Q: What chemical problem does this site pose?

A: The target, a putative quinol monooxygenase from Sphingomonas, mixes charged side chains, small hydrophobic patches and exposed loop backbone. The binder, an antibody Fv, must complement all three at once. Every structure and binding effect here is computed rather than measured.

Q: Here is the target: MPVKIVAFLTPKPGREADLDTAVRAAVAGARTEPGNLRYDAWREKDGVRIVIDELYVDHDAVEAHRNAAHYIAFRGAAGDLLAGPPEVTVVEEIDVVA
And the starting Fv: VH: DVQLQESGPSLVKPSQTLSLTCSVTGDSIRNILVSWIRKFPGNRLEYMGFVFRERYINYNPSLKSRISITRDTSKNQYYLDLNSVTTEDTATYYCANNLLKYWGQGTLVTVSA VL: DIVLTQSPATLSVTPGNSVSLSCRASQSVQNYVHWYQQKSHESPRLLIKYASKLASGIPSRFSGSGSGTDFTLSINSVETEDFGMYFCQQWYNKIMTFGGGTKLEIK

Co-folded model of the target and the binder:
Amino acid sequence: MPVKIVAFLTPKPGREADLDTAVRAAVAGARTEPGNLRYDAWREKDGVRIVIDELYVDHDAVEAHRNAAHYIAFRGAAGDLLAGPPEVTVVEEIDVVA
Amino acid sequence: DVQLQESGPSLVKPSQTLSLTCSVTGDSIRNILVSWIRKFPGNRLEYMGFVFRERYINYNPSLKSRISITRDTSKNQYYLDLNSVTTEDTATYYCANNLLKYWGQGTLVTVSA
Amino acid sequence: DIVLTQSPATLSVTPGNSVSLSCRASQSVQNYVHWYQQKSHESPRLLIKYASKLASGIPSRFSGSGSGTDFTLSINSVETEDFGMYFCQQWYNKIMTFGGGTKLEIK
């Protein structure tokens, strides 16, 4: 069963550029993962949050992502860069292209 | 439990298109990513590709000009077409789910005049 | 692109003894290596995923280790049902390749 995740990252004031750098590294790492089908980073148009749009082939792939060195590195850096914990939402399909 | 089964002709002539079916049971192929792999005489394995839903496509670059993977969700089947085959395409063809967790039994295809 | 070199090509062992099978990648693949067993006239069977995680239903005598370029499959106390082919496989950065295999046979 594929797993769809949407995450929101709120930078500390003045740390927006540093968060961008850390996110780019996380994106590059995530895209090397066998079970990751999508890992795209978006910025709020009229805000500061970064939105991560993720898709994994199954739950084992999500577990592998969370154990990956690049994920652990991002989580380690994030404490200095984020205003609060990432908001992470696992979502279900309502209407997704075939 | 997910099960996969390959089917199709066992003999194909050179220059023709090899066409195989992977039938899936136990879950919908909307939820099951299926990859095609082949095993040549001499035990060499080669990944061929997958298509998952409308936009997740991955083909082995060495086959990209000749391979097409399609699906029919209503029949819960994936289809492999390999164009312009030669005797070098003689192999046992497998389909396997997700990250190759479960494999079909395989089907031997011989390319011969 | 990424070449996996398995060694030895053939490994003869007496049941009850332990063995290690080697897989070396031509560049780092992190821990994105999986191991498969294929017995005569059977389909490949997943043994180890992500270099070291035992697949569901696989006996605990199988284990995997390694990261980067050097990977090992270990079988503690080989049983007669373990003879056959063993393949490593990597799927780093959407590029999937297999090693050439190691044949495990009775000594």
How do we tell their residues apart?

A: Binder residues carry HC or LC, for heavy or light chain; unmarked residues are the target's. Numbering is sequential along each chain. Each step modifies the parent sequence, the best design so far.

Q: Step 1 puts serine in place of HC Glu54, which touches Val97 and Ala98; asparagine in place of LC Gln30, grazing Thr32 and His70; methionine in place of LC Trp91, on Pro34; and histidine in place of LC Tyr92, on Thr32. Is predicted binding increased, decreased or unchanged?

A: Roughly unchanged, so the parent sequence stays. The serine hydrogen-bonds to Ala98's backbone but loses the packing, the asparagine makes no stable contact, and HC Arg30 loses its bond to Val97. Methionine and histidine keep their predecessors' contacts, suggesting some tolerance there.

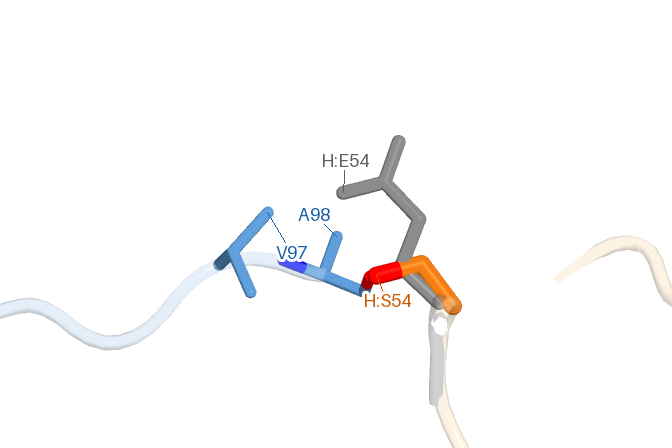
Serine (orange) in place of HC Glu54 (gray), with target Val97 and Ala98 (blue). The close-ups each come from a single predicted structure, whose polar contacts are dashed; the text counts only contacts that most of the models share.

Q: Step 2 puts isoleucine in place of HC Leu33, on Val57; aspartate in place of HC Glu54, on Val97 and Ala98; asparagine in place of LC Tyr50, on Pro34 and Ala64; and lysine in place of LC Asn93, backbone-bonded to Thr32. How does binding change?

A: Predicted binding erodes sharply. The complex cannot be modelled reliably, so no contacts explain the loss.

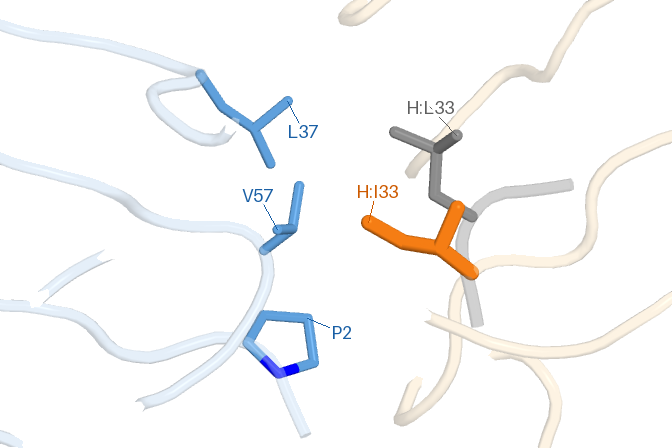
Isoleucine in place of HC Leu33, with target Pro2, Leu37 and Val57.

Q: Step 3 puts lysine in place of HC Arg30 and asparagine in place of HC Arg53, both salt-bridged to Glu93; isoleucine in place of HC Asn31, on Met1 and Pro2; and threonine in place of LC Tyr92, on Thr32. How would affinity compare?

A: It is predicted to be far lower, with the binder's placement uncertain. Replacing both partners of Glu93 is a plausible cause.

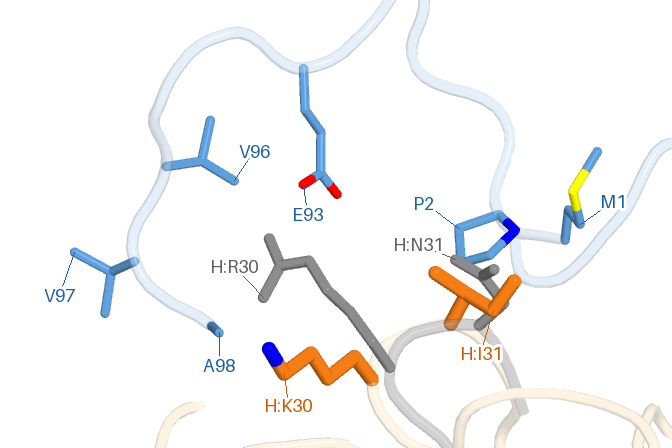
Lysine in place of HC Arg30 and isoleucine in place of HC Asn31, with target Met1, Pro2 and Glu93.

Q: Step 4 puts leucine in place of HC Arg30, paired with Glu93; aspartate in place of HC Glu54, on Val97 and Ala98; proline in place of HC Leu99, on Pro34; and glycine in place of LC Tyr50, on Pro34 and Ala64. Is it an improvement?

A: No, a large predicted setback, without a dependable structure. Leucine cannot form a salt bridge and glycine has no side chain to pack, so several losses may add up.

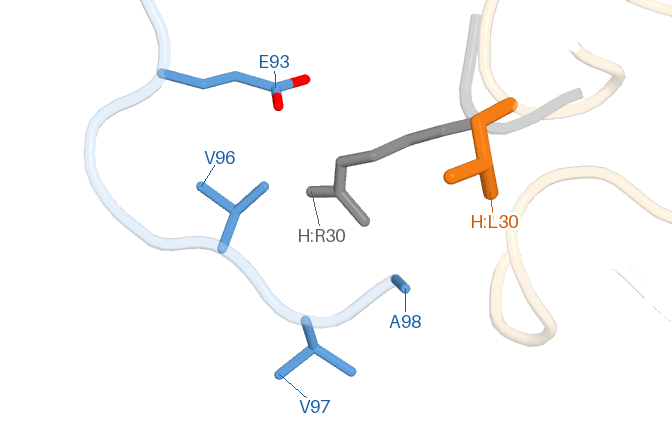
Leucine in place of HC Arg30, with target Glu93, Val96 and Val97.

Q: Step 5 puts lysine in place of HC Arg30, paired with Glu93; phenylalanine in place of HC Tyr56, on Leu37 and Leu55; and aspartate in place of HC Leu99, on Pro34. How would you classify the effect?

A: Predicted binding is greatly decreased. Phenylalanine keeps both leucine contacts, but lysine only grazes Pro2, and aspartate lies near Asp60. The lost salt bridge and repulsion between acids are the likely costs.

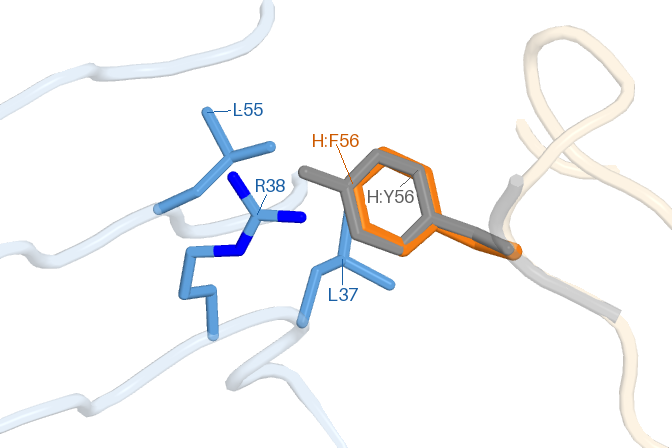
Phenylalanine in place of HC Tyr56, with target Leu37, Arg38 and Leu55.

Q: Step 6 puts tryptophan in place of HC Asn31, on Met1 and Pro2; tyrosine in place of HC Arg53, paired with Glu93; isoleucine in place of HC Glu54, on Val97 and Ala98; and leucine in place of LC Trp91, on Pro34. What happens to binding?

A: It is expected to erode severely. No trustworthy arrangement emerges, though lost charge pairing and added bulk could both contribute.

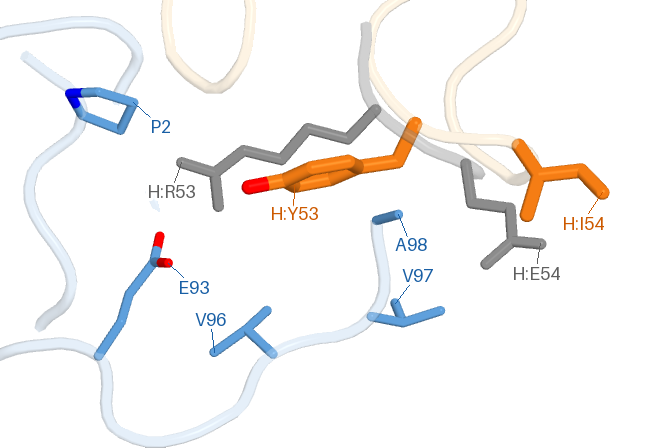
Tyrosine in place of HC Arg53 and isoleucine in place of HC Glu54, overlaid on the parent's pose, with target Glu93, Val97 and Ala98.

Q: Step 7 puts arginine in place of HC Glu54, on Val97 and Ala98; glutamate in place of HC Arg55, near Arg38; and phenylalanine in place of HC Tyr56, on Leu37 and Leu55. How would this version's affinity compare?

A: Predicted affinity is higher, and this becomes the parent sequence. HC Glu55 forms a salt bridge with Arg38. The other two positions keep their packing, although the backbone hydrogen bond from HC position 54 disappears, as do HC Arg30's bonds to Val96 and Val97. Turning repulsion into attraction plausibly helps, but no substitution is tested alone.

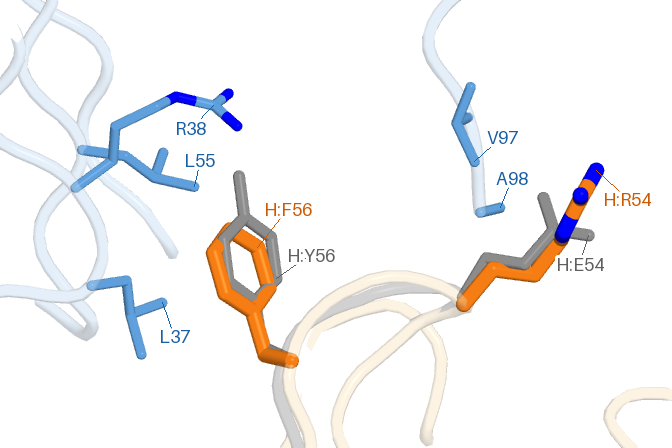
Phenylalanine in place of HC Tyr56 and arginine in place of HC Glu54, with target Leu37, Leu55, Val97 and Ala98.

Q: Step 8 puts aspartate in place of HC Glu55, paired with Arg38; lysine in place of LC Tyr32, on Thr32, Glu33 and Pro34; and aspartate in place of LC Tyr50, on Pro34 and Ala64. Does it improve binding?

A: No, it is predicted to be much worse. HC Asp55 merely brushes Val97, LC Lys32 skims Ala64, and LC Asp50 finds no lasting partner. Salt bridges to Arg38 and Glu63 vanish. A shorter acid and two missing rings probably outweigh the contacts gained elsewhere.

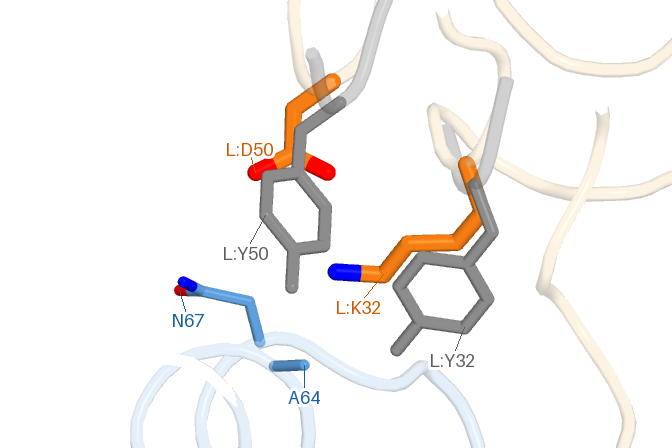
Lysine in place of LC Tyr32 and aspartate in place of LC Tyr50, with the parent overlaid on the new pose beside target Ala64 and Asn67.

Q: Step 9 puts glycine in place of HC Asn31, on Met1 and Pro2; phenylalanine in place of HC Leu33, on Val57; and glycine in place of HC Leu99, on Pro34 and Gly35. Is binding increased, decreased or unchanged?

A: Greatly decreased, by prediction. The geometry is unresolved, but the glycines may remove packing and loosen the loops.

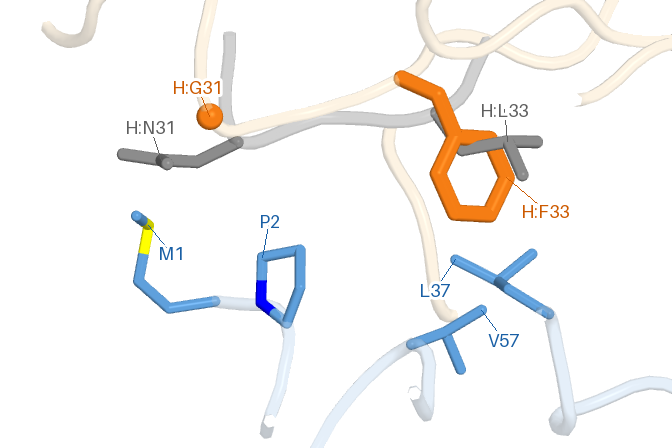
Glycine in place of HC Asn31 and phenylalanine in place of HC Leu33, with target Met1, Pro2 and Val57.

Q: Step 10 puts phenylalanine in place of HC Arg30, paired with Glu93; isoleucine in place of LC His34, grazing Pro34; and histidine in place of LC Lys94, hydrogen-bonded to the backbone of Arg31, Glu33 and Asn36. How does binding respond?

A: Predicted binding weakens. Histidine keeps those bonds and touches Pro34, isoleucine has no stable contact, and HC Asn98 loses its bond to Asp58. Phenylalanine rests on Val96 and Ala98, which may not repay the lost salt bridge.

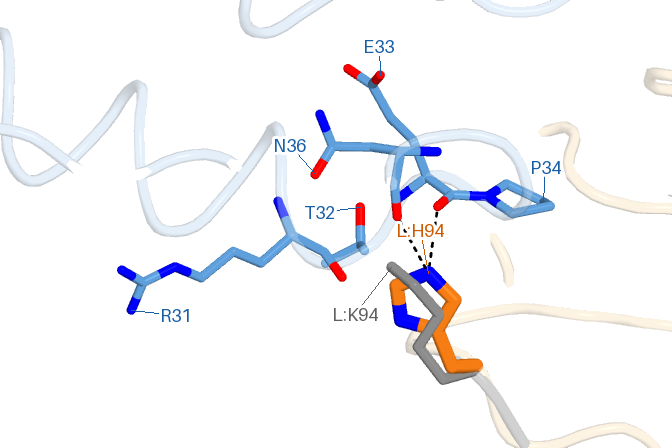
Histidine in place of LC Lys94, with target Arg31, Glu33, Pro34 and Asn36.

Q: Step 11 puts tyrosine in place of HC Arg30, paired with Glu93; aspartate in place of HC Asn31, on Met1 and Pro2; and arginine in place of LC Tyr32, on Thr32 through Pro34. What affinity would you expect?

A: Far lower than the parent sequence's, in a prediction that yields no clear pose. Disturbing both the Glu93 pairing and the loop packing may be responsible.

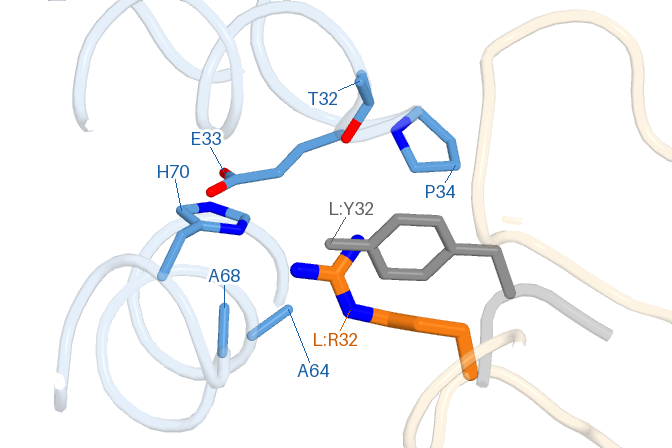
Arginine in place of LC Tyr32, with target Thr32, Glu33 and Pro34.

Q: Step 12 puts serine in place of HC Asn98, which touches Val57 and hydrogen-bonds to Asp58; histidine in place of LC Tyr50, on Pro34 and Ala64; and tryptophan in place of LC Tyr92, on Thr32. Is this an improvement?

A: No, computed binding falls steeply. Without a reliable structure, the cause remains open.

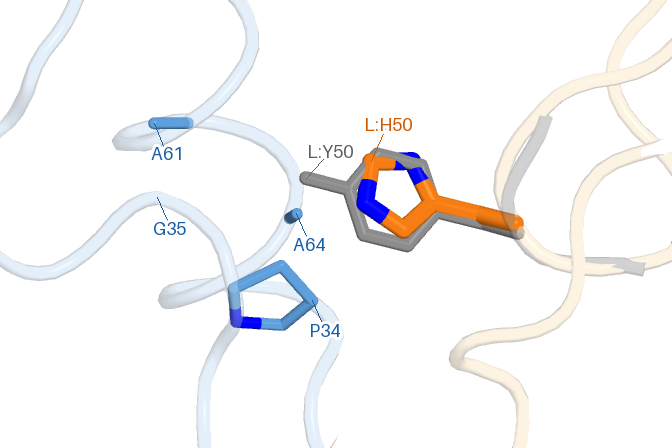
Histidine in place of LC Tyr50, overlaid on the parent's pose, with target Pro34 and Ala64.

Q: Step 13 puts methionine in place of each of HC Leu33, on Val57; HC Leu100, without lasting target contact; and LC Trp91, on Pro34. It also puts asparagine in place of LC Gln30, grazing Thr32 and His70. How would you classify this effect?

A: Predicted binding is increased, and this becomes the parent sequence. HC Met33 and LC Met91 keep their partners, HC Met100 still has none, and LC Asn30 brushes Thr32. LC Lys53 gains a salt bridge to Asp60, and LC Lys94 meets Pro34 as LC Tyr50 leaves it. Flexible methionines may let the interface settle. Both LC substitutions also appear in the neutral first step, so context seems to matter.

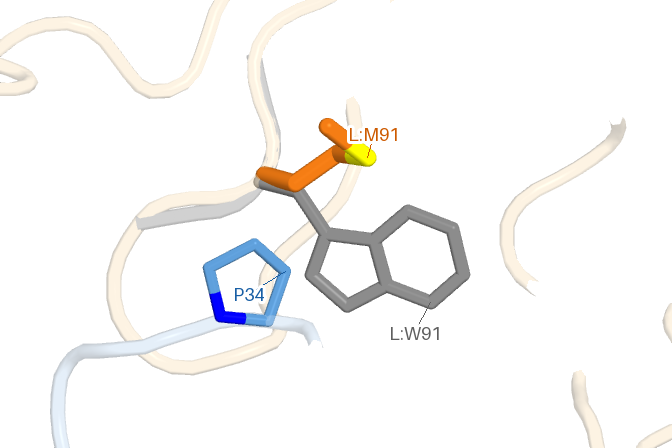
Methionine in place of LC Trp91, with target Pro34.

Q: Step 14 puts isoleucine in place of HC Arg54, on Val97; tyrosine in place of HC Leu99, on Pro34; and leucine in place of LC Tyr32, which covers Thr32 through Pro34 and hydrogen-bonds to Thr32. Briefly, what does that do?

A: It sharply erodes predicted binding and leaves the pose uncertain. Tyrosine may fit poorly beside Pro34, and leucine's side chain cannot hydrogen-bond.

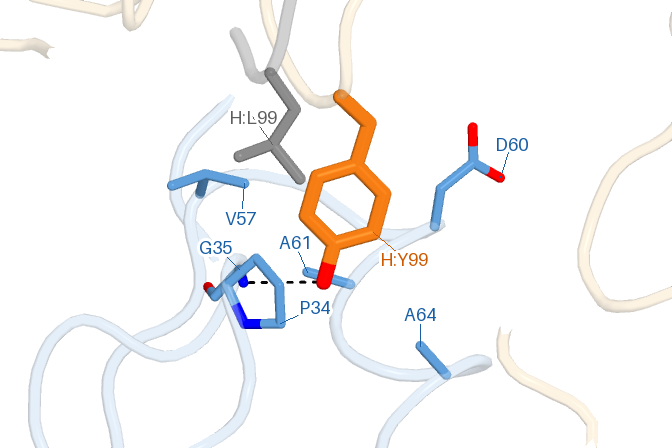
Tyrosine in place of HC Leu99, with target Pro34, Gly35 and Val57.

Q: Step 15 puts lysine in place of HC Asn31, on Met1 and Pro2; tyrosine in place of HC Arg53, paired with Glu93; and proline in place of HC Leu99, on Pro34. How would affinity compare?

A: Modelled affinity is much lower. Lysine retains only Met1, tyrosine lies against Leu55 and Ala98, and proline scarcely reaches Asp58. HC Arg71 also loses its hydrogen bond to Ala98. Giving up a salt bridge and Pro34 packing probably contributes.

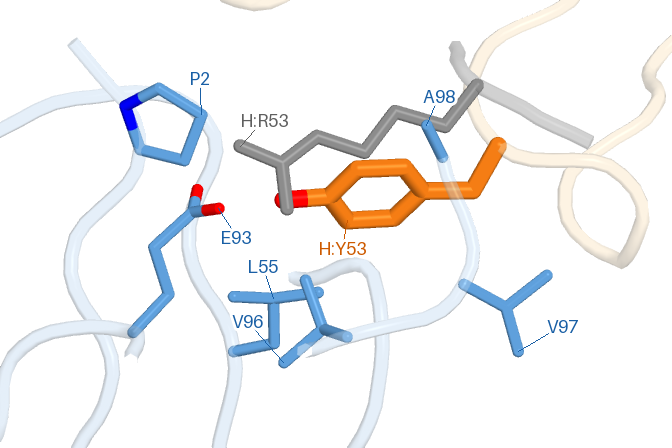
Tyrosine in place of HC Arg53, with target Leu55, Glu93 and Ala98.

Q: Step 16 puts phenylalanine in place of HC Arg30, paired with Glu93; phenylalanine in place of HC Met33, on Val57; and valine in place of HC Asn98, also on Val57. Does it beat the parent sequence?

A: No, predicted binding is far weaker. HC Phe30 touches only Ala98, HC Phe33 shifts to Pro2, and valine keeps Val57. Nearby packing rearranges, apparently without compensating for broken salt bridges from HC Arg30 to Glu93 and LC Lys53 to Asp60.

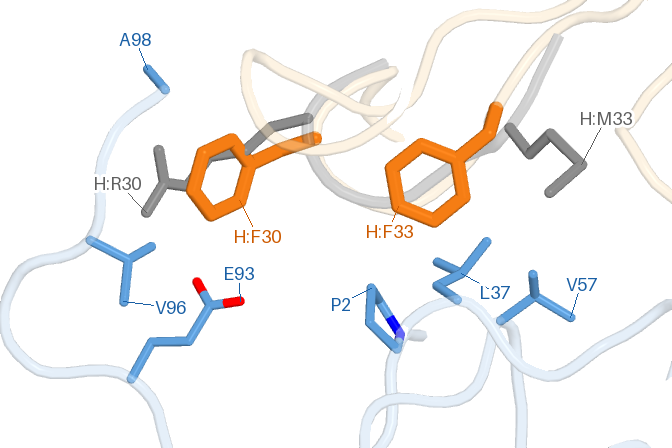
Phenylalanine in place of both HC Arg30 and HC Met33, with target Pro2, Val57, Glu93 and Ala98.

Q: Step 17 puts tyrosine in place of HC Asn31, on Met1 and Pro2; glutamate in place of HC Arg53, paired with Glu93; and phenylalanine in place of HC Asn98, on Val57. Does binding increase, decrease or hold?

A: A large decrease is predicted, with no convincing complex. Glutamate may repel Glu93, and the rings may crowd their neighbors.

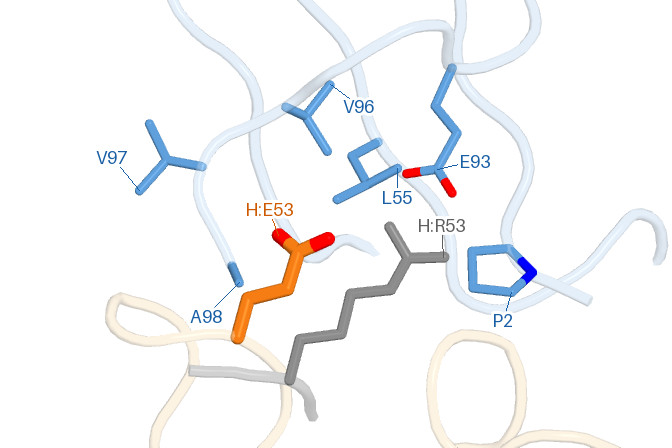
Glutamate in place of HC Arg53, with target Glu93 and Ala98.

Q: Step 18 puts methionine in place of HC Arg53, paired with Glu93; aspartate in place of HC Phe56, on Leu37 and Leu55; and valine in place of LC Tyr92, on Thr32. How is binding affected?

A: Expected binding drops heavily. The new contacts are uncertain, but methionine lacks charge, and aspartate probably suits the leucine patch poorly.

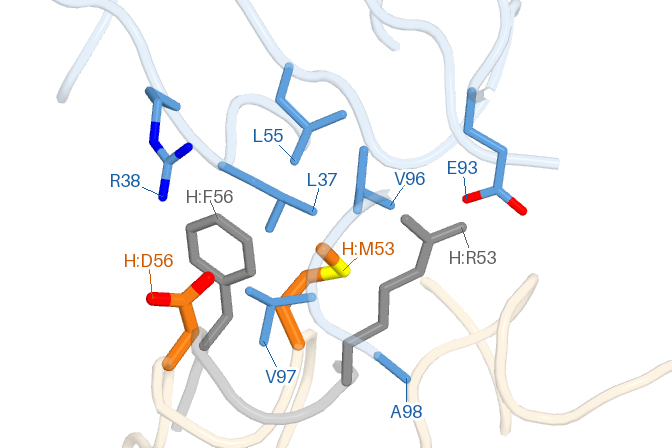
Methionine in place of HC Arg53 and aspartate in place of HC Phe56, with target Leu37, Leu55 and Glu93.

Q: Which design is best overall?

A: The one from step 13, which also carries step 7's substitutions. Its interface is confidently modelled, and it is predicted to bind better than the start.

Its sequence is: VH: DVQLQESGPSLVKPSQTLSLTCSVTGDSIRNIMVSWIRKFPGNRLEYMGFVFRREFINYNPSLKSRISITRDTSKNQYYLDLNSVTTEDTATYYCANNLMKYWGQGTLVTVSA VL: DIVLTQSPATLSVTPGNSVSLSCRASQSVNNYVHWYQQKSHESPRLLIKYASKLASGIPSRFSGSGSGTDFTLSINSVETEDFGMYFCQQMYNKIMTFGGGTKLEIK

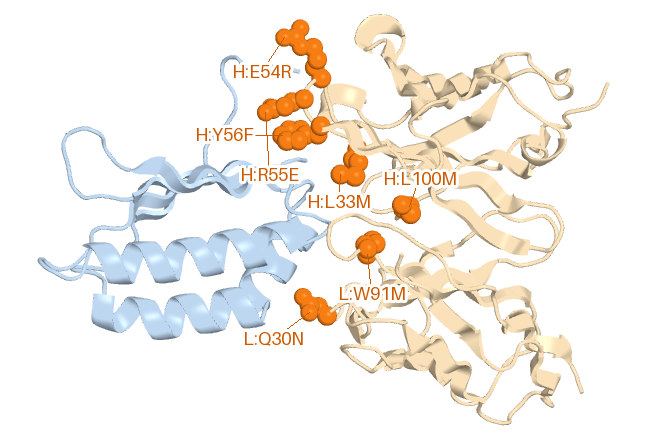
The final complex, with the target pale blue, the binder pale orange and side chains that differ from the start as orange spheres.

Q: What does this target want from a binder?

A: The predictions favor matched charges: HC Arg30 and HC Arg53 at Glu93, HC Glu55 at Arg38, and LC Lys49 and LC Lys53 at the Asp60 and Glu63 patch.

They also favor nonpolar packing, with HC Phe52 and HC Phe56 around Leu37, HC Met33 on Val57, and HC Leu99 and LC Met91 on Pro34. LC Tyr32 covers the Pro34 loop and LC Tyr50 meets Ala64, while the small, polar HC Asn31 and HC Asn98 fit against the target's N-terminus and Val57 respectively. HC Arg71, LC Asn93 and LC Lys94 hydrogen-bond to exposed backbone.

They disfavor replacing either Glu93 partner or those two tyrosines, placing acids at HC positions 56 or 99, and putting aromatic rings at HC positions 31, 33, 98 or 99. Because the substitutions come in groups, each single-position preference remains an inference.